# An antibody Fv against Mu-like prophage FluMu protein gp41

A lone phenylalanine stands out among the many acidic residues at this site on Mu-like prophage FluMu protein gp41. It sits in a helix, with loops and strands completing the surface that the antibody faces. All structures and outcomes here are model predictions, and none comes from an experiment.

Target: MKITLAKPVTYKEQEYKELDIDLDGLNGIDLMKANAAQRGNPDNVVPALSMGYQAQVAAFAANVPIEVIHQLCAPDFVKVTIEVQNFLLGRD

Starting Fv: VH: QVQLVQSGAEVKKPGASVKVSCKASGYDYEYYQIHWVRQAPGQGLEWMGRISFYYGITKYAPRLQDRVTMTRDTSTSTVYMELSSLRSEDTAVYYCARSEPTSEEKFQYWGQGTTVTVSS VL: DVVMTQSPLSLPVTLGQPASISCKSSQSLQTDDGKNYLNWFQQRPGQSPRRLIYEASNRVSGVPDRFSGSGSGTDFTLKISRVEAEDVGVYYCMQDLTSPYTFGQGTRLEIK

A model of the two together, with the target as the first chain:
Amino acid sequence: MKITLAKPVTYKEQEYKELDIDLDGLNGIDLMKANAAQRGNPDNVVPALSMGYQAQVAAFAANVPIEVIHQLCAPDFVKVTIEVQNFLLGRD
Amino acid sequence: QVQLVQSGAEVKKPGASVKVSCKASGYDYEYYQIHWVRQAPGQGLEWMGRISFYYGITKYAPRLQDRVTMTRDTSTSTVYMELSSLRSEDTAVYYCARSEPTSEEKFQYWGQGTTVTVSS
Amino acid sequence: DVVMTQSPLSLPVTLGQPASISCKSSQSLQTDDGKNYLNWFQQRPGQSPRRLIYEASNRVSGVPDRFSGSGSGTDFTLKISRVEAEDVGVYYCMQDLTSPYTFGQGTRLEIK
């Protein structure tokens, strides 16, 4: 998924205007690493439905700091996390 | 100034493996990908795959998937491409290229190329 | 895989004259946001490739304005308004919409 952000994000003096979210490039080890990175998140009960896990998977797939995903405006964040959720659930 | 410096030329026999290195130096930005692109003599360019430096996540061209492995060493800012079961058709110049997350910075920096010759 | 087809494969040009290179893809390179994931690269003799154009029409910073890209969907063109001696080399189009990324066969530009 290639996405132009409705609002650019600036993090550590780097401006992000778009994301190239390549979910098909991830394997099972990558998804397990994303889950390990969410260790201690009380909302990560069912990872495929957790926005924290979905954000981590998106950061891996887009090759950006997770803070960039966290700082997306709400419409961009929802678009990104829904795409990850659909991928994880085998939808679309 | 970002620079990519590759390891030196290699001569190999069919069936061997080769491991080419690509060392990044310059600006201290870790969220980049290294792509490998090869060019057989007198031929065009072929994308082989890429590795994300910070996360270590790989994607390979399906045609090479069974023979190519990419790794990285975060302590030395170096990426490696290993191609196994070499054939004469693998004789090429192998380039590494650096992409950053923004569209205008994709494939922005290239290594000098590494000649790999596979001959009996 | 997306097949990228360039024409011509050999392009002799007189210094100071325009040059035009065509690239056609077997699938549309355009996404829902209207962007076209088509790049143009230059490879001078004995050198590594250099990207000139991204998203079909945007010049990379530092690329002379005599280079321009156009097209959408499956049909793309690179133009050089006035060819200079330093423009000698091989030009490649490349799609980065879907993996594996694929290049055209190359167009060799020569001064006649």

Binder residues carry H: or L: for the heavy or light chain, and target residues have no prefix. Numbering is sequential along each chain. The baseline is the best design so far.

## The F60 helix and the K2 strand

The first variant swaps I to L at position H:57 in CDR-H2, and predicted affinity falls. Isoleucine rests against L26, D30 and F60, whereas leucine misses L26. The two are the same size, so the placement of the branch probably matters. H:I57 stays.

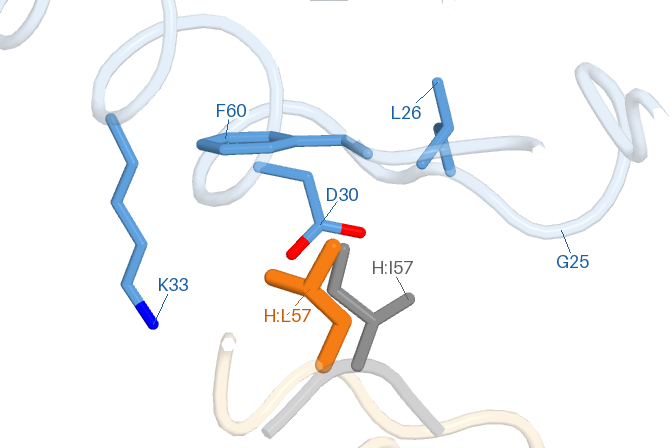
I to L at position H:57 near L26, D30 and F60, with the old side chain gray, the new one orange and target residues blue. Here and below, any dashes link polar atoms that lie close in one sampled model; the text counts only contacts that most of the models share.

Next, Q to Y at position H:33 in CDR-H1 comes with Y to V at position H:55 in CDR-H2. The pair underperforms in silico and is dropped. H:Y33 meets N63 more fully than glutamine does, and salt bridges appear elsewhere. However, H:Y55 covers A59, F60 and N63 and hydrogen-bonds to the V64 backbone, while valine keeps only F60. Losing that ring is a plausible cost, though neither swap is isolated.

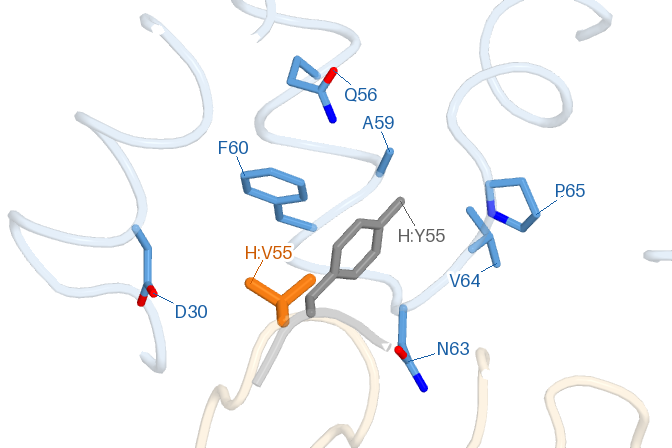
Y to V at position H:55, with target residues A59, F60, N63 and V64.

Swapping Y to F at position L:37 in CDR-L1 leaves predicted affinity about level. Either ring lies against K2, suggesting that the hydroxyl adds little. The baseline keeps its tyrosine.

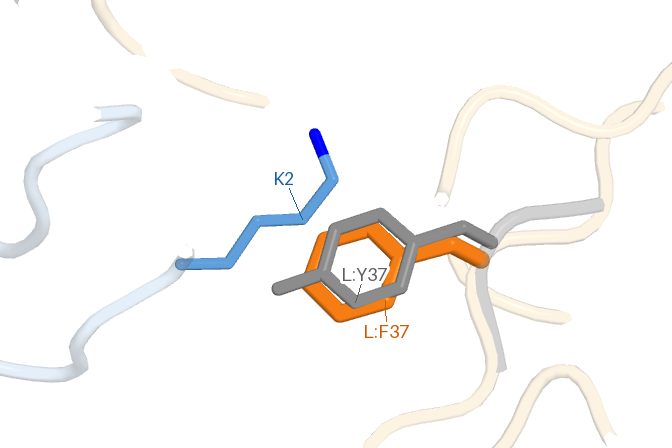
Y to F at position L:37, beside target K2.

## Around D22, E18 and N63

One variant combines K to N at position H:59 in CDR-H2 with T to E at position H:102 in CDR-H3. The predicted effect is neutral, and neither is kept. Asparagine gives up lysine's salt bridge to D22 and only grazes D22 and G25. Where threonine skims Q14, E15 and E18, glutamate contacts Y16 and K17 and hydrogen-bonds to the K17 backbone, but brings its negative charge near E18. Gains and losses may cancel.

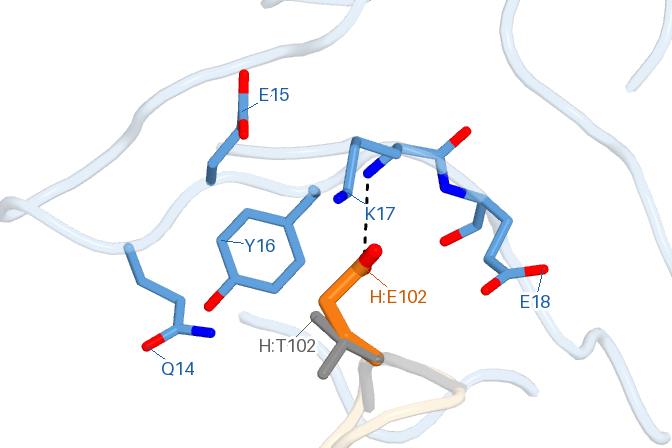
T to E at position H:102, alongside target residues Q14 through E18.

With S to Q at position H:52 in CDR-H2, predicted affinity rises. Serine hardly reaches N63, while glutamine settles against it and hydrogen-bonds to the F60 backbone. The longer side chain seems to bridge a gap to the helix. H:Q52 enters the baseline.

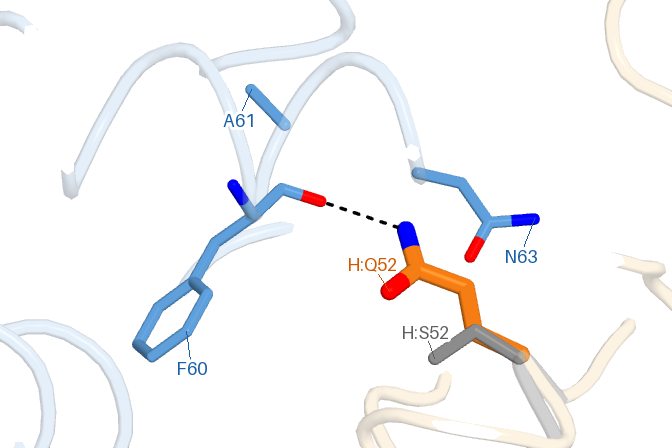
S to Q at position H:52, with target F60, A61 and N63.

The next variant pairs Q to T at position H:33 with T to G at position H:102, and the predicted effect is positive. H:T33 turns a marginal contact with N63 into a hydrogen bond, and the H:Y31 backbone also bonds to N63. H:G102 replaces threonine's glancing contacts with main-chain hydrogen bonds to the K17 and E18 backbone, perhaps because glycine lets the loop approach more closely. Both swaps carry forward, although this comparison cannot divide the credit.

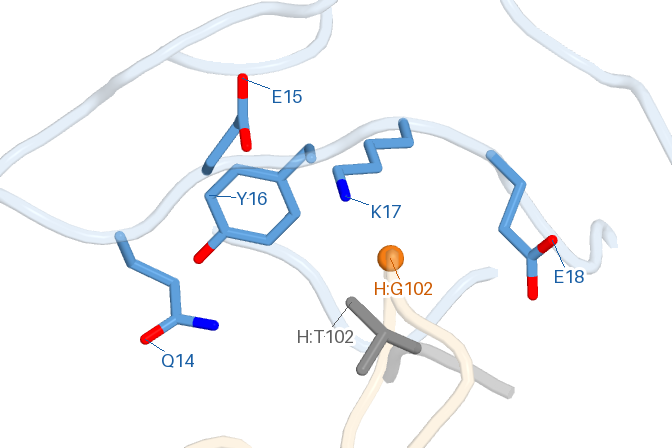
T to G at position H:102, with target Y16, K17 and E18.

K to R at position H:59 arrives with E to G at position H:105 in CDR-H3. Together they outperform the baseline in silico, and both are adopted. Arginine retains the D22 salt bridge and G25 contact and extends to D24, a reasonable fit for a broad cationic group on an acidic patch. Neither residue at H:105 holds a steady target contact, but removing an acid or loosening the loop could still matter. Elsewhere, H:Y27 gains a hydrogen bond to Q14, H:E104 meets D20, and H:Y31 loses its bond to N63. Either swap could be responsible.

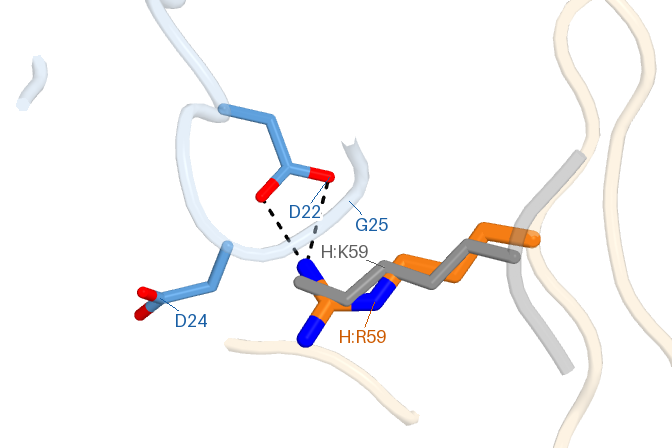
K to R at position H:59, facing target D22, D24 and G25.

## The strand from Q14 to D20 and its neighbors

Y to L at position H:29 in CDR-H1 is tried with D to N at position L:33 in CDR-L1. Predicted affinity falls, so the baseline stands. H:Y29 lies across Q14, Y16 and P65 and hydrogen-bonds to Y16, while leucine reaches only Q14. L:N33 preserves the hydrogen bond to T4, but L:K35 loses its own, and H:Y27 loses its bond to Q14. The missing aromatic surface is a likely contributor, though the light-chain swap may share the blame.

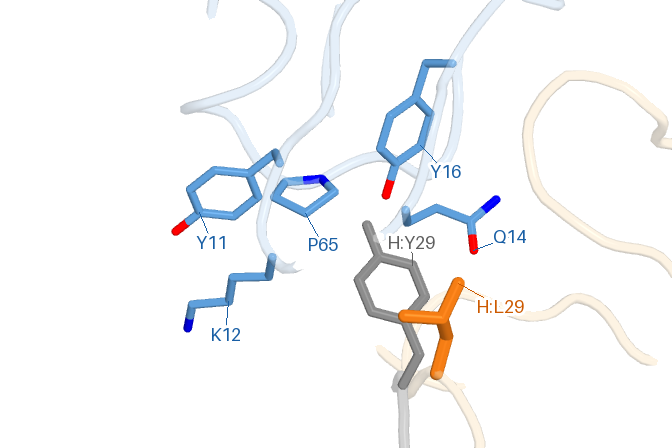
Y to L at position H:29, with target Y11, Q14, Y16 and P65.

Swapping G to T at position H:102, on its own, has a negative predicted effect. In the current baseline, glycine pairs its backbone with that of D20. Threonine loses this pairing and merely brushes Q14, E15 and E18. H:S103 gains a backbone bond to E18, but the H:Y27 bond to Q14 and the H:E104 contact with D20 disappear. This isolates a benefit of glycine, probably its small size or flexibility, and H:G102 stays.

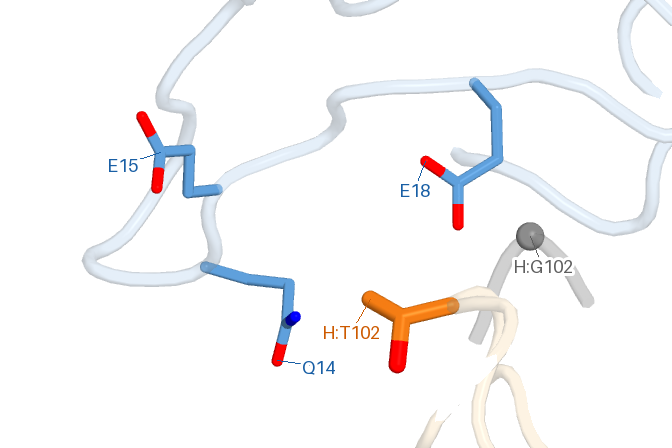
G to T at position H:102 near target Q14, E15 and E18, with the old binder laid onto the new pose.

When Y to F at position H:29 accompanies Q to T at position H:52, predicted affinity falls sharply. Phenylalanine keeps Q14 but loses Y16 and P65, so the tyrosine hydroxyl may help seat the ring. Threonine still touches N63 but lacks the bond to the F60 backbone, and a backbone bond to N63 shifts from H:Y32 to H:Y31. Each swap removes a polar anchor, and their shares of the loss are unknown. Neither is kept.

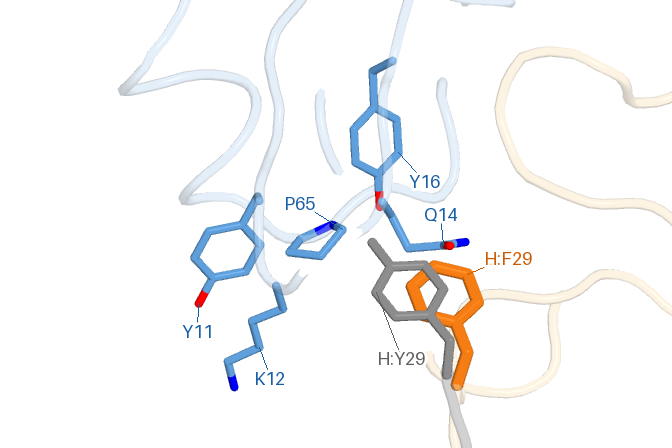
Y to F at position H:29, near target Q14, Y16 and P65.

## The N63 loop and the CDR3 contacts

Another variant joins Q to T at position H:52 with G to S at position H:102. It underperforms in silico and is set aside. Threonine again contacts N63 without bonding to F60, and serine has no stable target contact in place of glycine's pairing with D20. The H:Y27 and H:E104 contacts also go. Even a small side chain may disturb CDR-H3, but the paired swaps leave that uncertain.

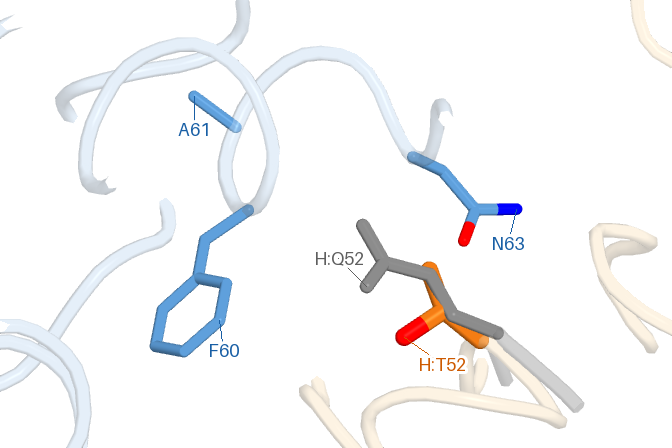
Q to T at position H:52, beside target F60, A61 and N63.

In CDR-L3, D to Y at position L:96 and Y to N at position L:101 together make little predicted difference. The bond from L:96 to K2 uses the binder's backbone, so it can survive a new side chain. L:Y101 has only a faint contact with D20 to lose, and H:K106 gains a salt bridge to E18 with no evident net benefit. The baseline is unchanged.

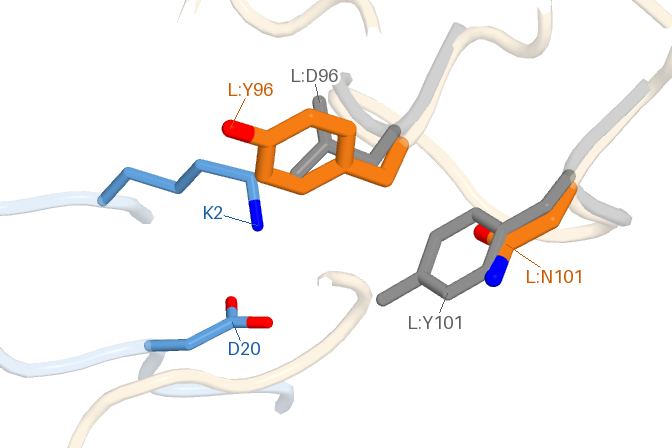
D to Y at position L:96 and Y to N at position L:101, with target K2 and D20.

For Q to N at position H:52, the predicted effect is negative. Asparagine keeps the amide group and the N63 contact but loses the F60 backbone bond. Being a methylene shorter, it probably cannot reach. Glutamine is retained.

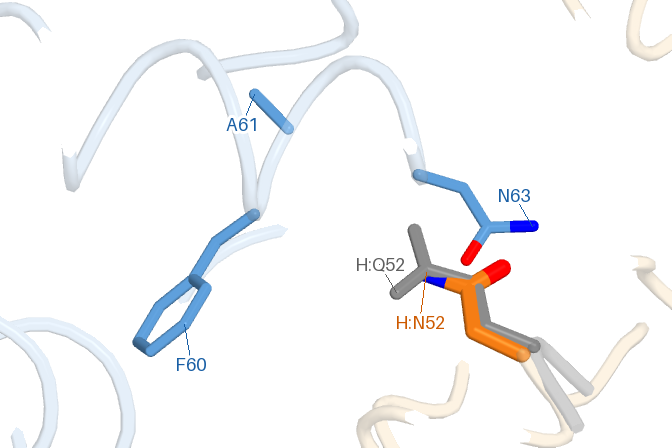
Q to N at position H:52, near target F60, A61 and N63.

Swapping Q to S at position H:52 restores the starting residue, and predicted affinity falls. Serine sits against N63 without bonding to F60, and H:Y27 loses its bond to Q14. Glutamine stays, its reach apparently still useful in this baseline.

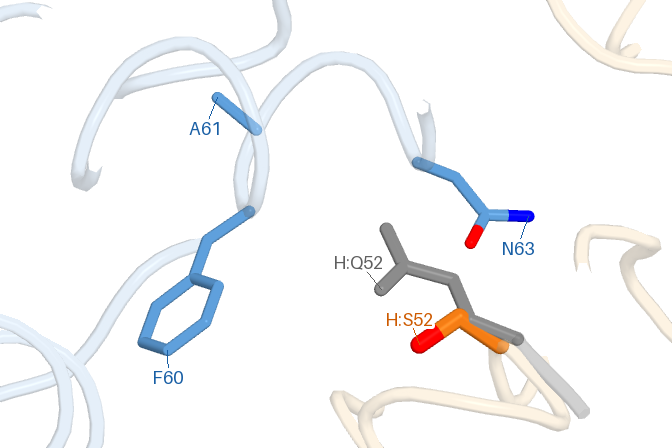
Q to S at position H:52, with target F60, A61 and N63.

With T to R at position H:33, the predicted effect is strongly negative. Arginine leans on N63 and bonds to the A62 backbone, but threonine's hydrogen bond to N63 is gone. So are the H:Y32 backbone bond to N63, the H:Y27 bond to Q14 and the close fit of H:R59 against D22. H:K106 gains a salt bridge to D20 while nearing the like-charged K2. The bulky cation seems to unsettle the wider interface, and H:T33 stays.

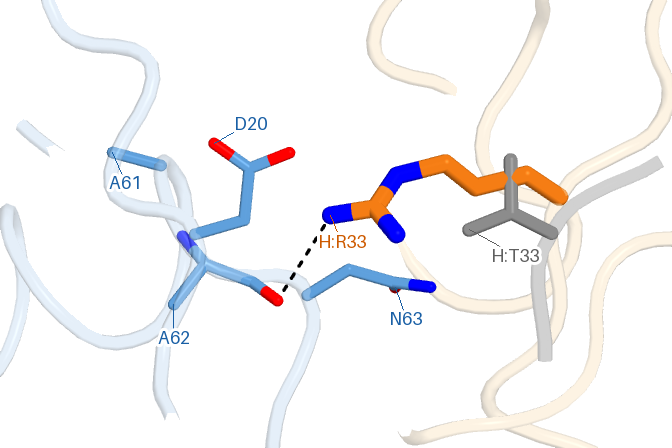
T to R at position H:33, with target D20, A61, A62 and N63.

## The whole interface

The best design overall carries H:T33, H:Q52, H:R59, H:G102 and H:G105 with the original light chain, and it far outperforms the start in silico.

Final Fv: VH: QVQLVQSGAEVKKPGASVKVSCKASGYDYEYYTIHWVRQAPGQGLEWMGRIQFYYGITRYAPRLQDRVTMTRDTSTSTVYMELSSLRSEDTAVYYCARSEPGSEGKFQYWGQGTTVTVSS VL: DVVMTQSPLSLPVTLGQPASISCKSSQSLQTDDGKNYLNWFQQRPGQSPRRLIYEASNRVSGVPDRFSGSGSGTDFTLKISRVEAEDVGVYYCMQDLTSPYTFGQGTRLEIK

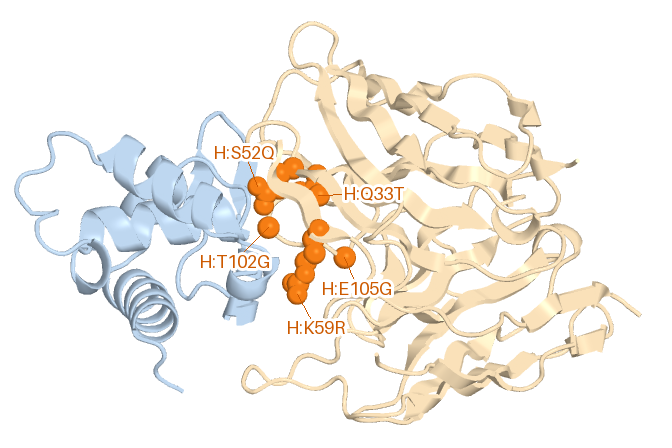
The final complex, with the target pale blue, the binder pale orange and side chains that differ from the start as orange spheres.

At the F60 helix and N63 loop, the predictions favor glutamine at H:52, long enough to bond to the backbone, and isoleucine over leucine at H:57. Small, polar threonine suits H:33 far better than arginine. Beside the strand leading to D20, they favor glycine at H:102 for backbone pairing.

Support is less direct for tyrosines at H:29 and H:55, which offer both a ring and a hydrogen bond, and for arginine at H:59 with glycine at H:105, since these positions change only in paired swaps. The light-chain contacts around K2 look tolerant of the changes tried. The predictions argue against shortening H:52, putting a bulky cation at H:33 or restoring threonine at H:102, and more tentatively against replacing H:Y29 or H:Y55.